The site on this target, an HMA domain-containing protein from Bacillota, poses a mixed chemical problem. Strands offer polar side chains and backbone groups that need hydrogen-bond partners, while the neighbouring helical surface sets small alanines beside a tyrosine and an arginine. An antibody Fv has to accommodate both. All structures and binding outcomes here are computed predictions, not measurements.

The target sequence is: MADLVATSLKVYGMRDAAAAQRAYDALRQIDGVQQISMNVTLRRINVTHTPRRGITQELVAALRSLGFYAQQKG

The starting Fv, numbered sequentially along each chain, is: VH: QVQLVQSGSELKKPGASVRISCKASGYTFTNYNMNWVRQAPGQGLEWMGWIEIAFREPTYAQAFTGRFVFSLDTSVNTAYLQINSLEAGDTAVYYCARNGSRGYDAMAYWGQGTLVTVSS VL: QSALTQPPSASGSPGQSVTISCTGTSSDVAFLNLLSWYQQHPGSAPKLIIYEATKRPSGVPDRFSGSKSGNTASLTVSGLQAEDEADYYCSSYDFTGTYVFGGGTKLTVL

Folding the sequences together gives this model.
């Protein structure tokens, strides 16, 4: 199995567990996503995924479509 | 098949340190987080924290933010729990546990546990 | 105490059904969507029997079922057998980056 890529996202607007659950459900539907770790207090979502081209843009877009403000952090 | 094999039991004196190993096999080690869970004799399960292996990022439950250190050696697919300045209250079985496959956010695979006994 | 409350004990006779509750202290029902149940026999590691509140991993008999309603998750063991005598723990991932275990329920088969 190929090594996965680790992507960290800063996400604003996830104010409670219900919002976090919506974000989690949306991200886990994206082809190539393996593991999602979330911390609402730190406004952080850590995702491991395949190195598929464009996948980080899909992650950010999915969160933005839910009304969250999301950007990739290093 | 997924296996988590932990190091053997330890008998230690107060003030000493111990390092428990959890060797993983049957999967790509860096693809999953590793949890550590404590169970004192006759007590329930207590989540100590996890290490997000792909990010090399430990997270500790509040009660475990001091003397407890999670670490990794990815060259041998092994996670470690180090307990410093051991106290009598650290006597417990310590488990490593891996999260499940995509779709599981539960601890699907468990090591056999490592008994640490702290006695004067 | 944990944020997940379980009764300390439960019992039933062979062939009957027993339900074990797990009640969150939060009013946010989303906390229970990632709830799991673990079975632990004496001297053994815990075993996952329910994840995502209602789903069974492969190899777990269908007489184990999970449900949730409001702020309470439930584990039901139907067709109770002697081997079901064990400790049962609920657990959930809260999205502040931590897991929480309930205090455990000792199930006795009479």
């Amino acid at each position: 199995m190929a090594d996965l890529v680790a992507t960290s996202l800063k996400v604003y607007g996830m104010r409670d567990a219900a919002a976090a659950q919506r974000a989690y459900d949306a991200l886990r539907q994206i082809d190539g996503v393996q593991q999602i770790s979330m911390n609402v207090t730190l406004r952080r979502i850590n995702v491991t995924h395949t190195p598929r081209r464009g996948i980080t843009q899909e992650l950010v877009a999915a969160l933005r479509s839910l009304g969250f403000y999301a950007q990739q952090k290093g | 098949q997924v296996q988590l094999v932990q190091s053997g039991s330890e008998l230690k004196k107060p003030g000493a340190s111990v390092r428990i190993s959890c060797k993983a096999s049957g999967y790509t080690f860096t693809n999953y987080n590793m949890n550590w869970v404590r169970q004192a004799p006759g007590q329930g399960l207590e989540w100590m924290g996890w290490i997000e292996i792909a990010f090399r990022e430990p997270t500790y439950a509040q009660a475990f933010t001091g003397r407890f250190v999670f670490s990794l050696d990815t060259s041998v697919n092994t996670a470690y729990l180090q307990i410093n300045s051991l106290e009598a209250g650290d006597t417990a079985v310590y488990y490593c546990a891996r999260n499940g496959s995509r779709g599981y956010d539960a601890m699907a695979y468990w090591g056999q546990g490592t008994l640490v006994t702290v006695s004067s | 105490q944990s944020a997940l409350t379980q009764p300390p004990s439960a019992s039933g006779s062979p062939g009957q059904s027993v339900t074990i509750s797990c009640t969150g202290t939060s009013s946010d029902v989303a906390f229970l969507n990632l709830l799991s149940w673990y079975q632990q026999h004496p001297g053994s590691a815990p075993k996952l029997i329910i994840y995502e509140a209602t789903k069974r991993p492969s190899g777990v008999p269908d007489r184990f079922s999970g449900s949730k309603s409001g702020n309470t998750a439930s584990l039901t063991v139907s067709g109770l057998q002697a081997e079901d005598e064990a400790d049962y723990y609920c657990s959930s991932y809260d999205f502040t980056g931590t897991y929480v275990f309930g205090g455990g329920t000792k199930l006795t088969v009479l």

The first mutant combines heavy-chain D105N with light-chain T96N. Asp105 hydrogen-bonds to target Tyr24, while Thr96 only grazes target Met38, Asn39 and Val40. The pair is predicted to be beneficial and is carried forward. Asn105 gives up the tyrosine bond, but Asn96 hydrogen-bonds to target Asn39, Val40 and Thr41. Heavy-chain Gly100 and light-chain Gly97 gain backbone bonds to target Gln35 and Met38, respectively, while heavy-chain Asn33 loses its contacts. The richer network may explain the gain, though neither replacement is isolated.

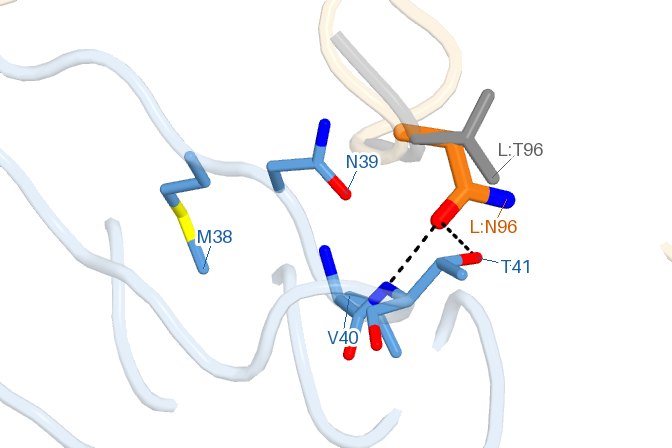
Light-chain T96N beside target Met38 to Thr41, with the old side chain gray, the new one orange and the target blue. Throughout, dashed lines are the polar contacts of just the one model drawn; the text follows the consensus of the predictions, so the two can differ.

Heavy-chain N105H comes with light-chain N96T, changing a residue that skims target Tyr24 and Ile36 and removing the newly bonded asparagine. Predicted binding is essentially unchanged. Thr96 loses the hydrogen bonds, but His105 packs against Tyr24 and bonds to the Ile36 backbone, so the effects may cancel.

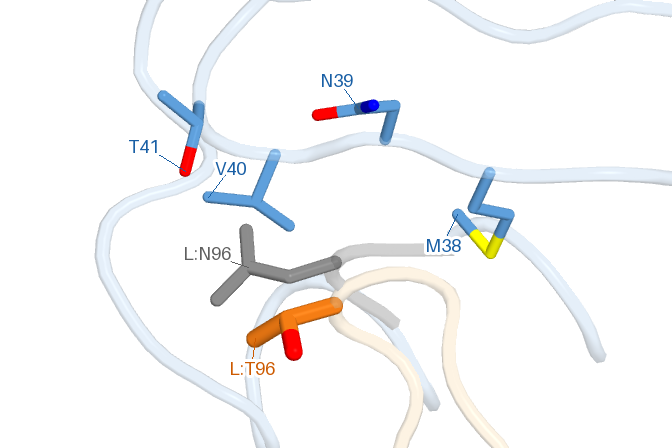
Light-chain N96T beside target Met38 to Thr41.

Next, heavy-chain G103S accompanies light-chain N96H. Gly103 makes backbone bonds to target Tyr24 and Gln34, and Asn96 holds target Asn39 to Thr41. The combination is predicted to be neutral. Ser103 has no lasting contact and His96 only brushes the target, suggesting that these hydrogen bonds are dispensable here.

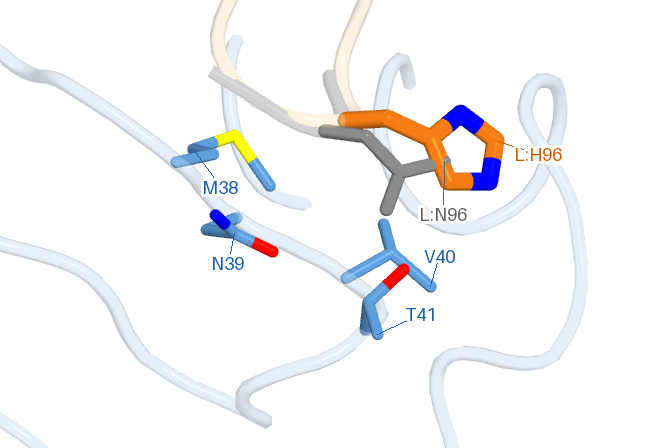
Light-chain N96H beside target Met38 to Thr41.

Light-chain F95T replaces a ring that lies against target Ala20, Gln21, Tyr24 and Met38, in a residue that also bonds backbone to backbone with Val40. The modelled interaction gets much weaker. Thr95 makes only glancing contacts, and although light-chain Phe31 now meets target Ala17 and Ala20, a small polar side chain probably leaves too much of this surface uncovered.

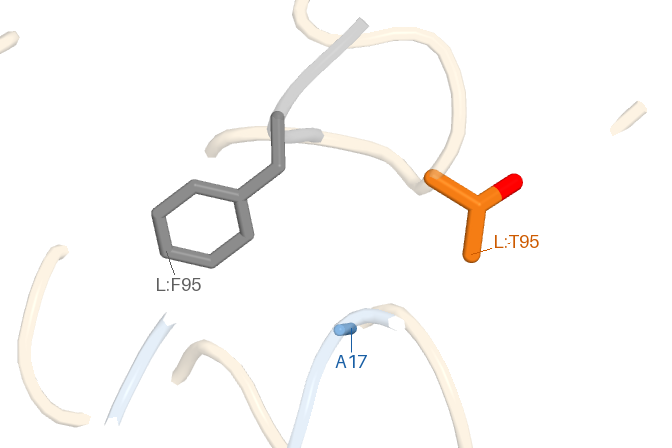
Light-chain F95T near target Ala17, with the old binder overlaid on the new pose.

Heavy-chain S101H is paired with light-chain L34F. Ser101 lightly touches target Gln34 and Gln35, and Leu34 rests on target Tyr24. The replacements are predicted to be harmless, with no clear gain. His101 stays peripheral, while Phe34 reaches Gln21 as well as Tyr24, apparently to little advantage.

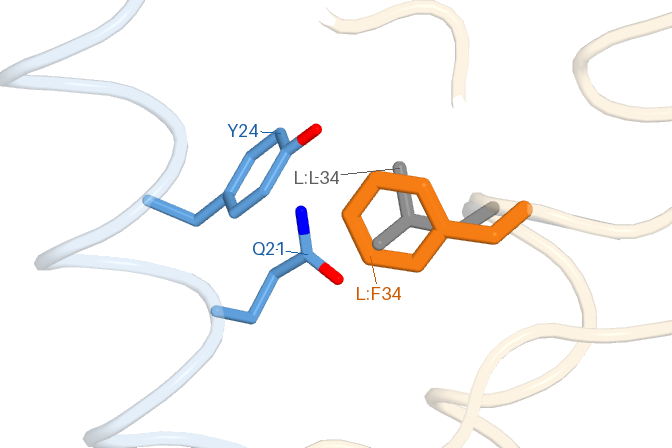
Light-chain L34F beside target Gln21 and Tyr24.

Light-chain G97N adds a side chain to a residue that bonds through its backbone to target Met38. Predicted binding is improved, and this becomes the best design so far. Asn97 keeps that bond, while neighbouring Asn96 loses its backbone bond to target Asn39. These contacts do not explain the gain; replacing a flexible glycine may steady the loop.

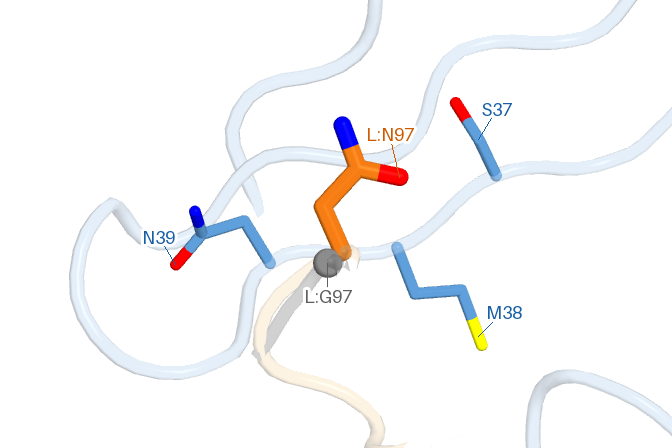
Light-chain G97N beside target Ser37, Met38 and Asn39.

Heavy-chain R102K is then combined with light-chain F95T. Arg102 skims target Arg28, Gln34 and Gln35, whereas Phe95 covers the patch formed by target Ala17, Ala20, Gln21, Tyr24 and Met38. The pair is predicted to be strongly deleterious. No reliable binding geometry emerges, and the earlier F95T result makes the missing ring the likelier cause.

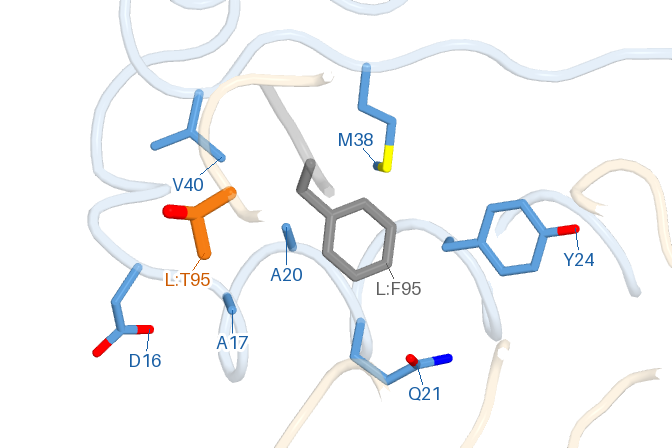
Light-chain F95T overlaid on the earlier pose, near target Ala17, Ala20, Gln21, Tyr24 and Met38.

Light-chain N96D and N97D turn two amides into carboxylates. Asn96 bonds to target Val40 and Thr41, and Asn97 to the Met38 backbone. This mutant is expected to hurt binding badly. Yet those bonds survive, and Asp97 adds a hydrogen bond to target Asn39 and a salt bridge to Arg44. Heavy-chain Glu57, however, loses its own bridge to Arg44. The acids may compete for that arginine, and adjacent negative charges can be costly to strip of water.

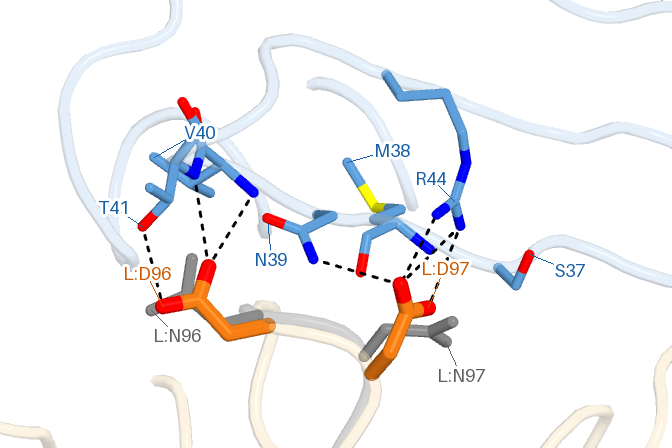
Light-chain N96D and N97D near target Met38 to Thr41 and Arg44.

Light-chain F95T is now made alone in the Asn97 background, removing the ring from target Ala17, Ala20, Gln21, Tyr24 and Met38. It is predicted to be very harmful. The Fv has no dependable placement on the target, so this replacement suffices to unsettle the modelled complex, presumably through lost packing.

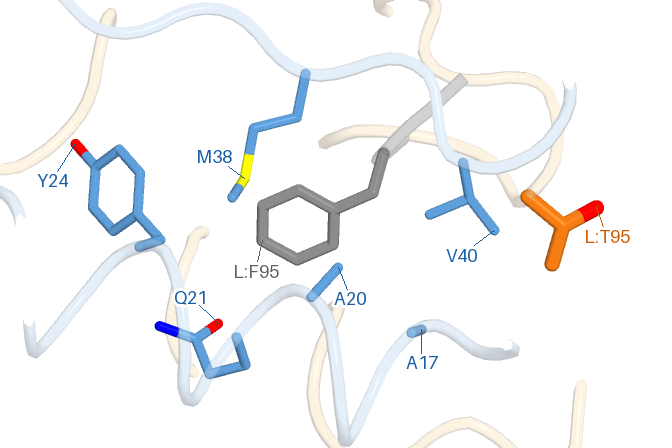
Light-chain F95T laid onto the earlier pose, with target Ala17, Ala20, Gln21, Tyr24, Met38 and Val40.

On the strand face, heavy-chain F55L and E57G are made together. Phe55 spans target Ala6 to Ser8 and Asn46 to Thr48, while Glu57 forms the salt bridge with Arg44 and a hydrogen bond with Asn46. Predicted binding is sharply reduced. Leu55 reaches only Ala6 and Asn46, Gly57 makes no stable contact, and heavy-chain Glu52 also lets go of Asn46. A flat ring probably covers two strands better than leucine can, but its loss cannot be separated from that of the charge.

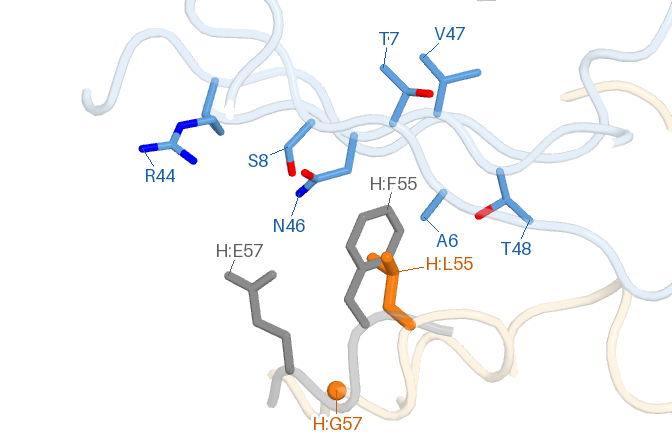
Heavy-chain F55L and E57G near target Ala6 to Ser8, Arg44 and Asn46 to Thr48.

Another mutant joins heavy-chain G100S to light-chain V29L. Gly100 bonds through its backbone to target Gln35, and Val29 has no persistent target contact. The modelled interaction stays about the same. Ser100 preserves the bond, as a backbone interaction permits, and Leu29 remains out of contact, although light-chain Asp28 now meets target Ala17.

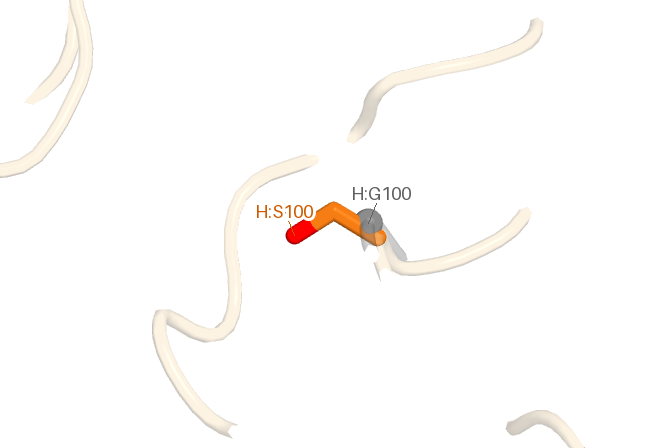
Heavy-chain G100S, with no target residue close enough to draw.

Heavy-chain R102K, on its own, changes the arginine that grazes target Arg28, Gln34 and Gln35. It is predicted to be neutral. Lys102 keeps the charge and a similarly light touch, which supports attributing the earlier double mutant's loss to F95T.

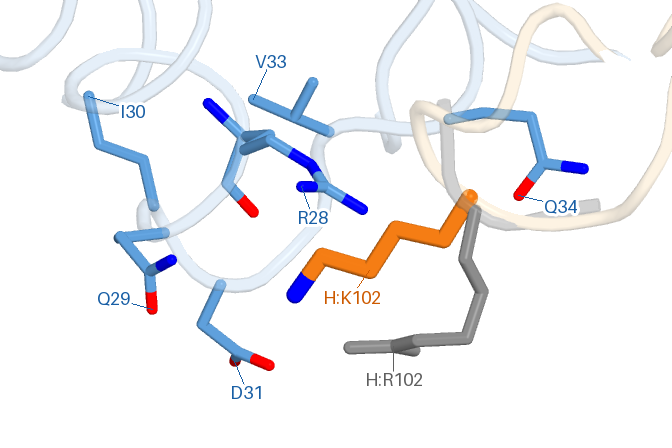
Heavy-chain R102K near target Arg28 to Asp31, Val33 and Gln34.

Light-chain F95L puts an aliphatic side chain in place of the ring lying across target Ala17, Ala20, Gln21, Tyr24 and Met38. It is expected to hurt, though less than threonine does. Leu95 retains most of the packing but loses Ala17 and the backbone bond to target Val40. Hydrophobic bulk seems to supply only part of what phenylalanine provides.

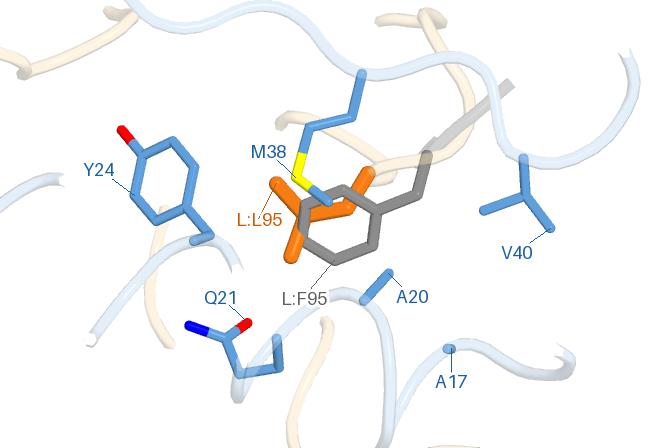
Light-chain F95L among target Ala17, Ala20, Gln21, Tyr24, Met38 and Val40.

Heavy-chain A108D and light-chain L35V alter two residues with no sustained target contact. Together they are expected to help, and both are carried forward. Neither new side chain engages the target, and heavy-chain Gly103 loses its bond to target Tyr24, so the contacts leave the gain unexplained. An indirect effect on loop positioning is possible.

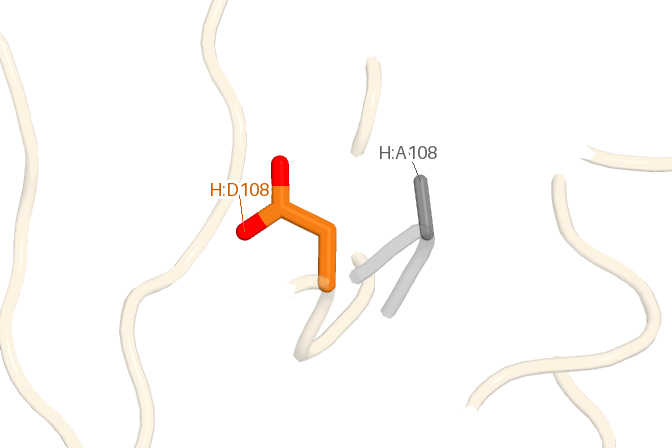
Heavy-chain A108D, with no target residue within drawing range.

In this background, heavy-chain R102K and light-chain F95T are combined again. Arg102 brushes target Arg28 and Gln34, while Phe95 now sits against target Asp16, Ala17 and Val40. The modelled interaction gets far weaker. Lys102 falls out of contact, yet Thr95 packs against Ala17, Ala20 and Val40 and keeps the Val40 backbone bond. Given the single mutants, the likely cause is again that threonine buries less surface than the ring.

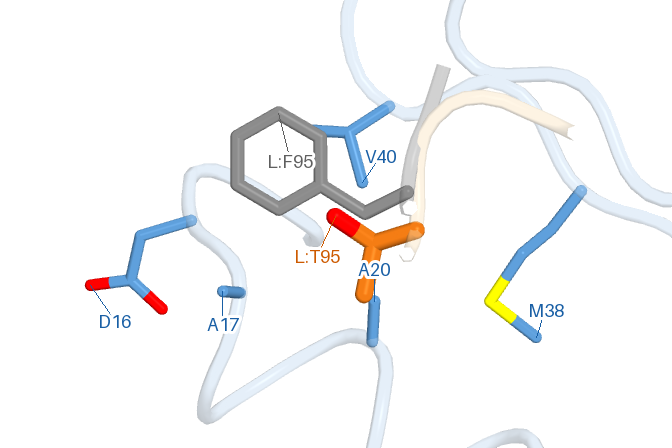
Light-chain F95T near target Asp16, Ala17, Ala20, Met38 and Val40.

Light-chain Y93F and F95G remove a hydroxyl and a whole side chain. Tyr93 hydrogen-bonds to the target's Met38 backbone, and Phe95 contacts target Asp16, Ala17 and Val40. Predicted binding is greatly reduced. Phe93 loses the bond, and Gly95 scarcely reaches the target. Losing the ring fits the other results at position 95, leaving the hydroxyl's own contribution uncertain.

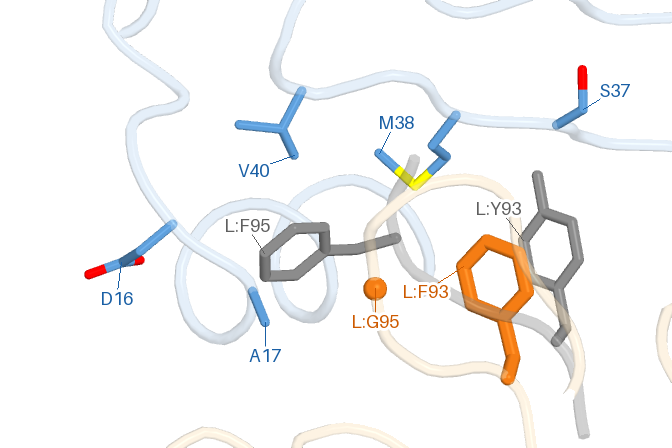
Light-chain Y93F and F95G near target Asp16, Ala17, Ser37, Met38 and Val40.

The best design overall carries heavy-chain D105N and A108D with light-chain L35V, T96N and G97N. Its predicted binding is far better than the starting design's, and its interface is modelled with confidence.

Its sequence is: VH: QVQLVQSGSELKKPGASVRISCKASGYTFTNYNMNWVRQAPGQGLEWMGWIEIAFREPTYAQAFTGRFVFSLDTSVNTAYLQINSLEAGDTAVYYCARNGSRGYNAMDYWGQGTLVTVSS VL: QSALTQPPSASGSPGQSVTISCTGTSSDVAFLNLVSWYQQHPGSAPKLIIYEATKRPSGVPDRFSGSKSGNTASLTVSGLQAEDEADYYCSSYDFNNTYVFGGGTKLTVL

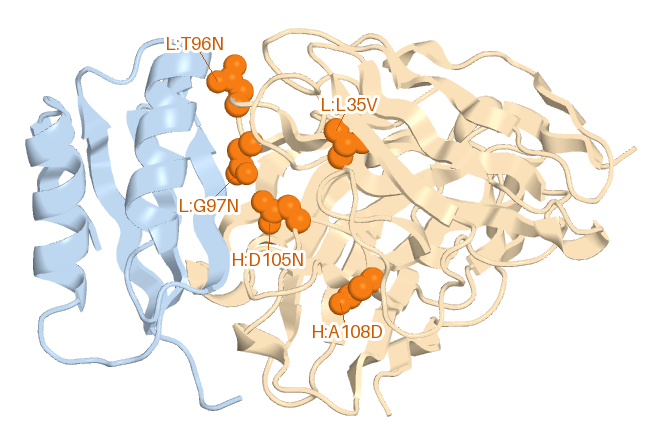
The final complex, with the target pale blue, the binder pale orange and side chains that differ from the start as orange spheres.

For this target, the predictions most clearly favor phenylalanine at light-chain 95, beside target Ala17 and Val40; leucine is poorer and threonine much poorer. They also favor keeping heavy-chain Phe55 across the strands together with Glu57 opposite target Arg44. Along target Met38 to Thr41, the preference is for uncharged hydrogen-bonding residues: asparagine at light-chain 97, with more latitude at 96. Supporting contacts in the final model include heavy-chain Glu52 with target Ser37 and Asn46, and light-chain Tyr93, Leu34 and Glu52 with target Met38, Tyr24 and Arg28, respectively. Heavy-chain Asp108 and light-chain Val35 are favored as a pair, for unclear reasons. The predictions argue against shrinking the ring at light-chain 95, giving up heavy-chain Phe55 and Glu57 together, or placing aspartates at both light-chain 96 and 97, even when that creates a new salt bridge.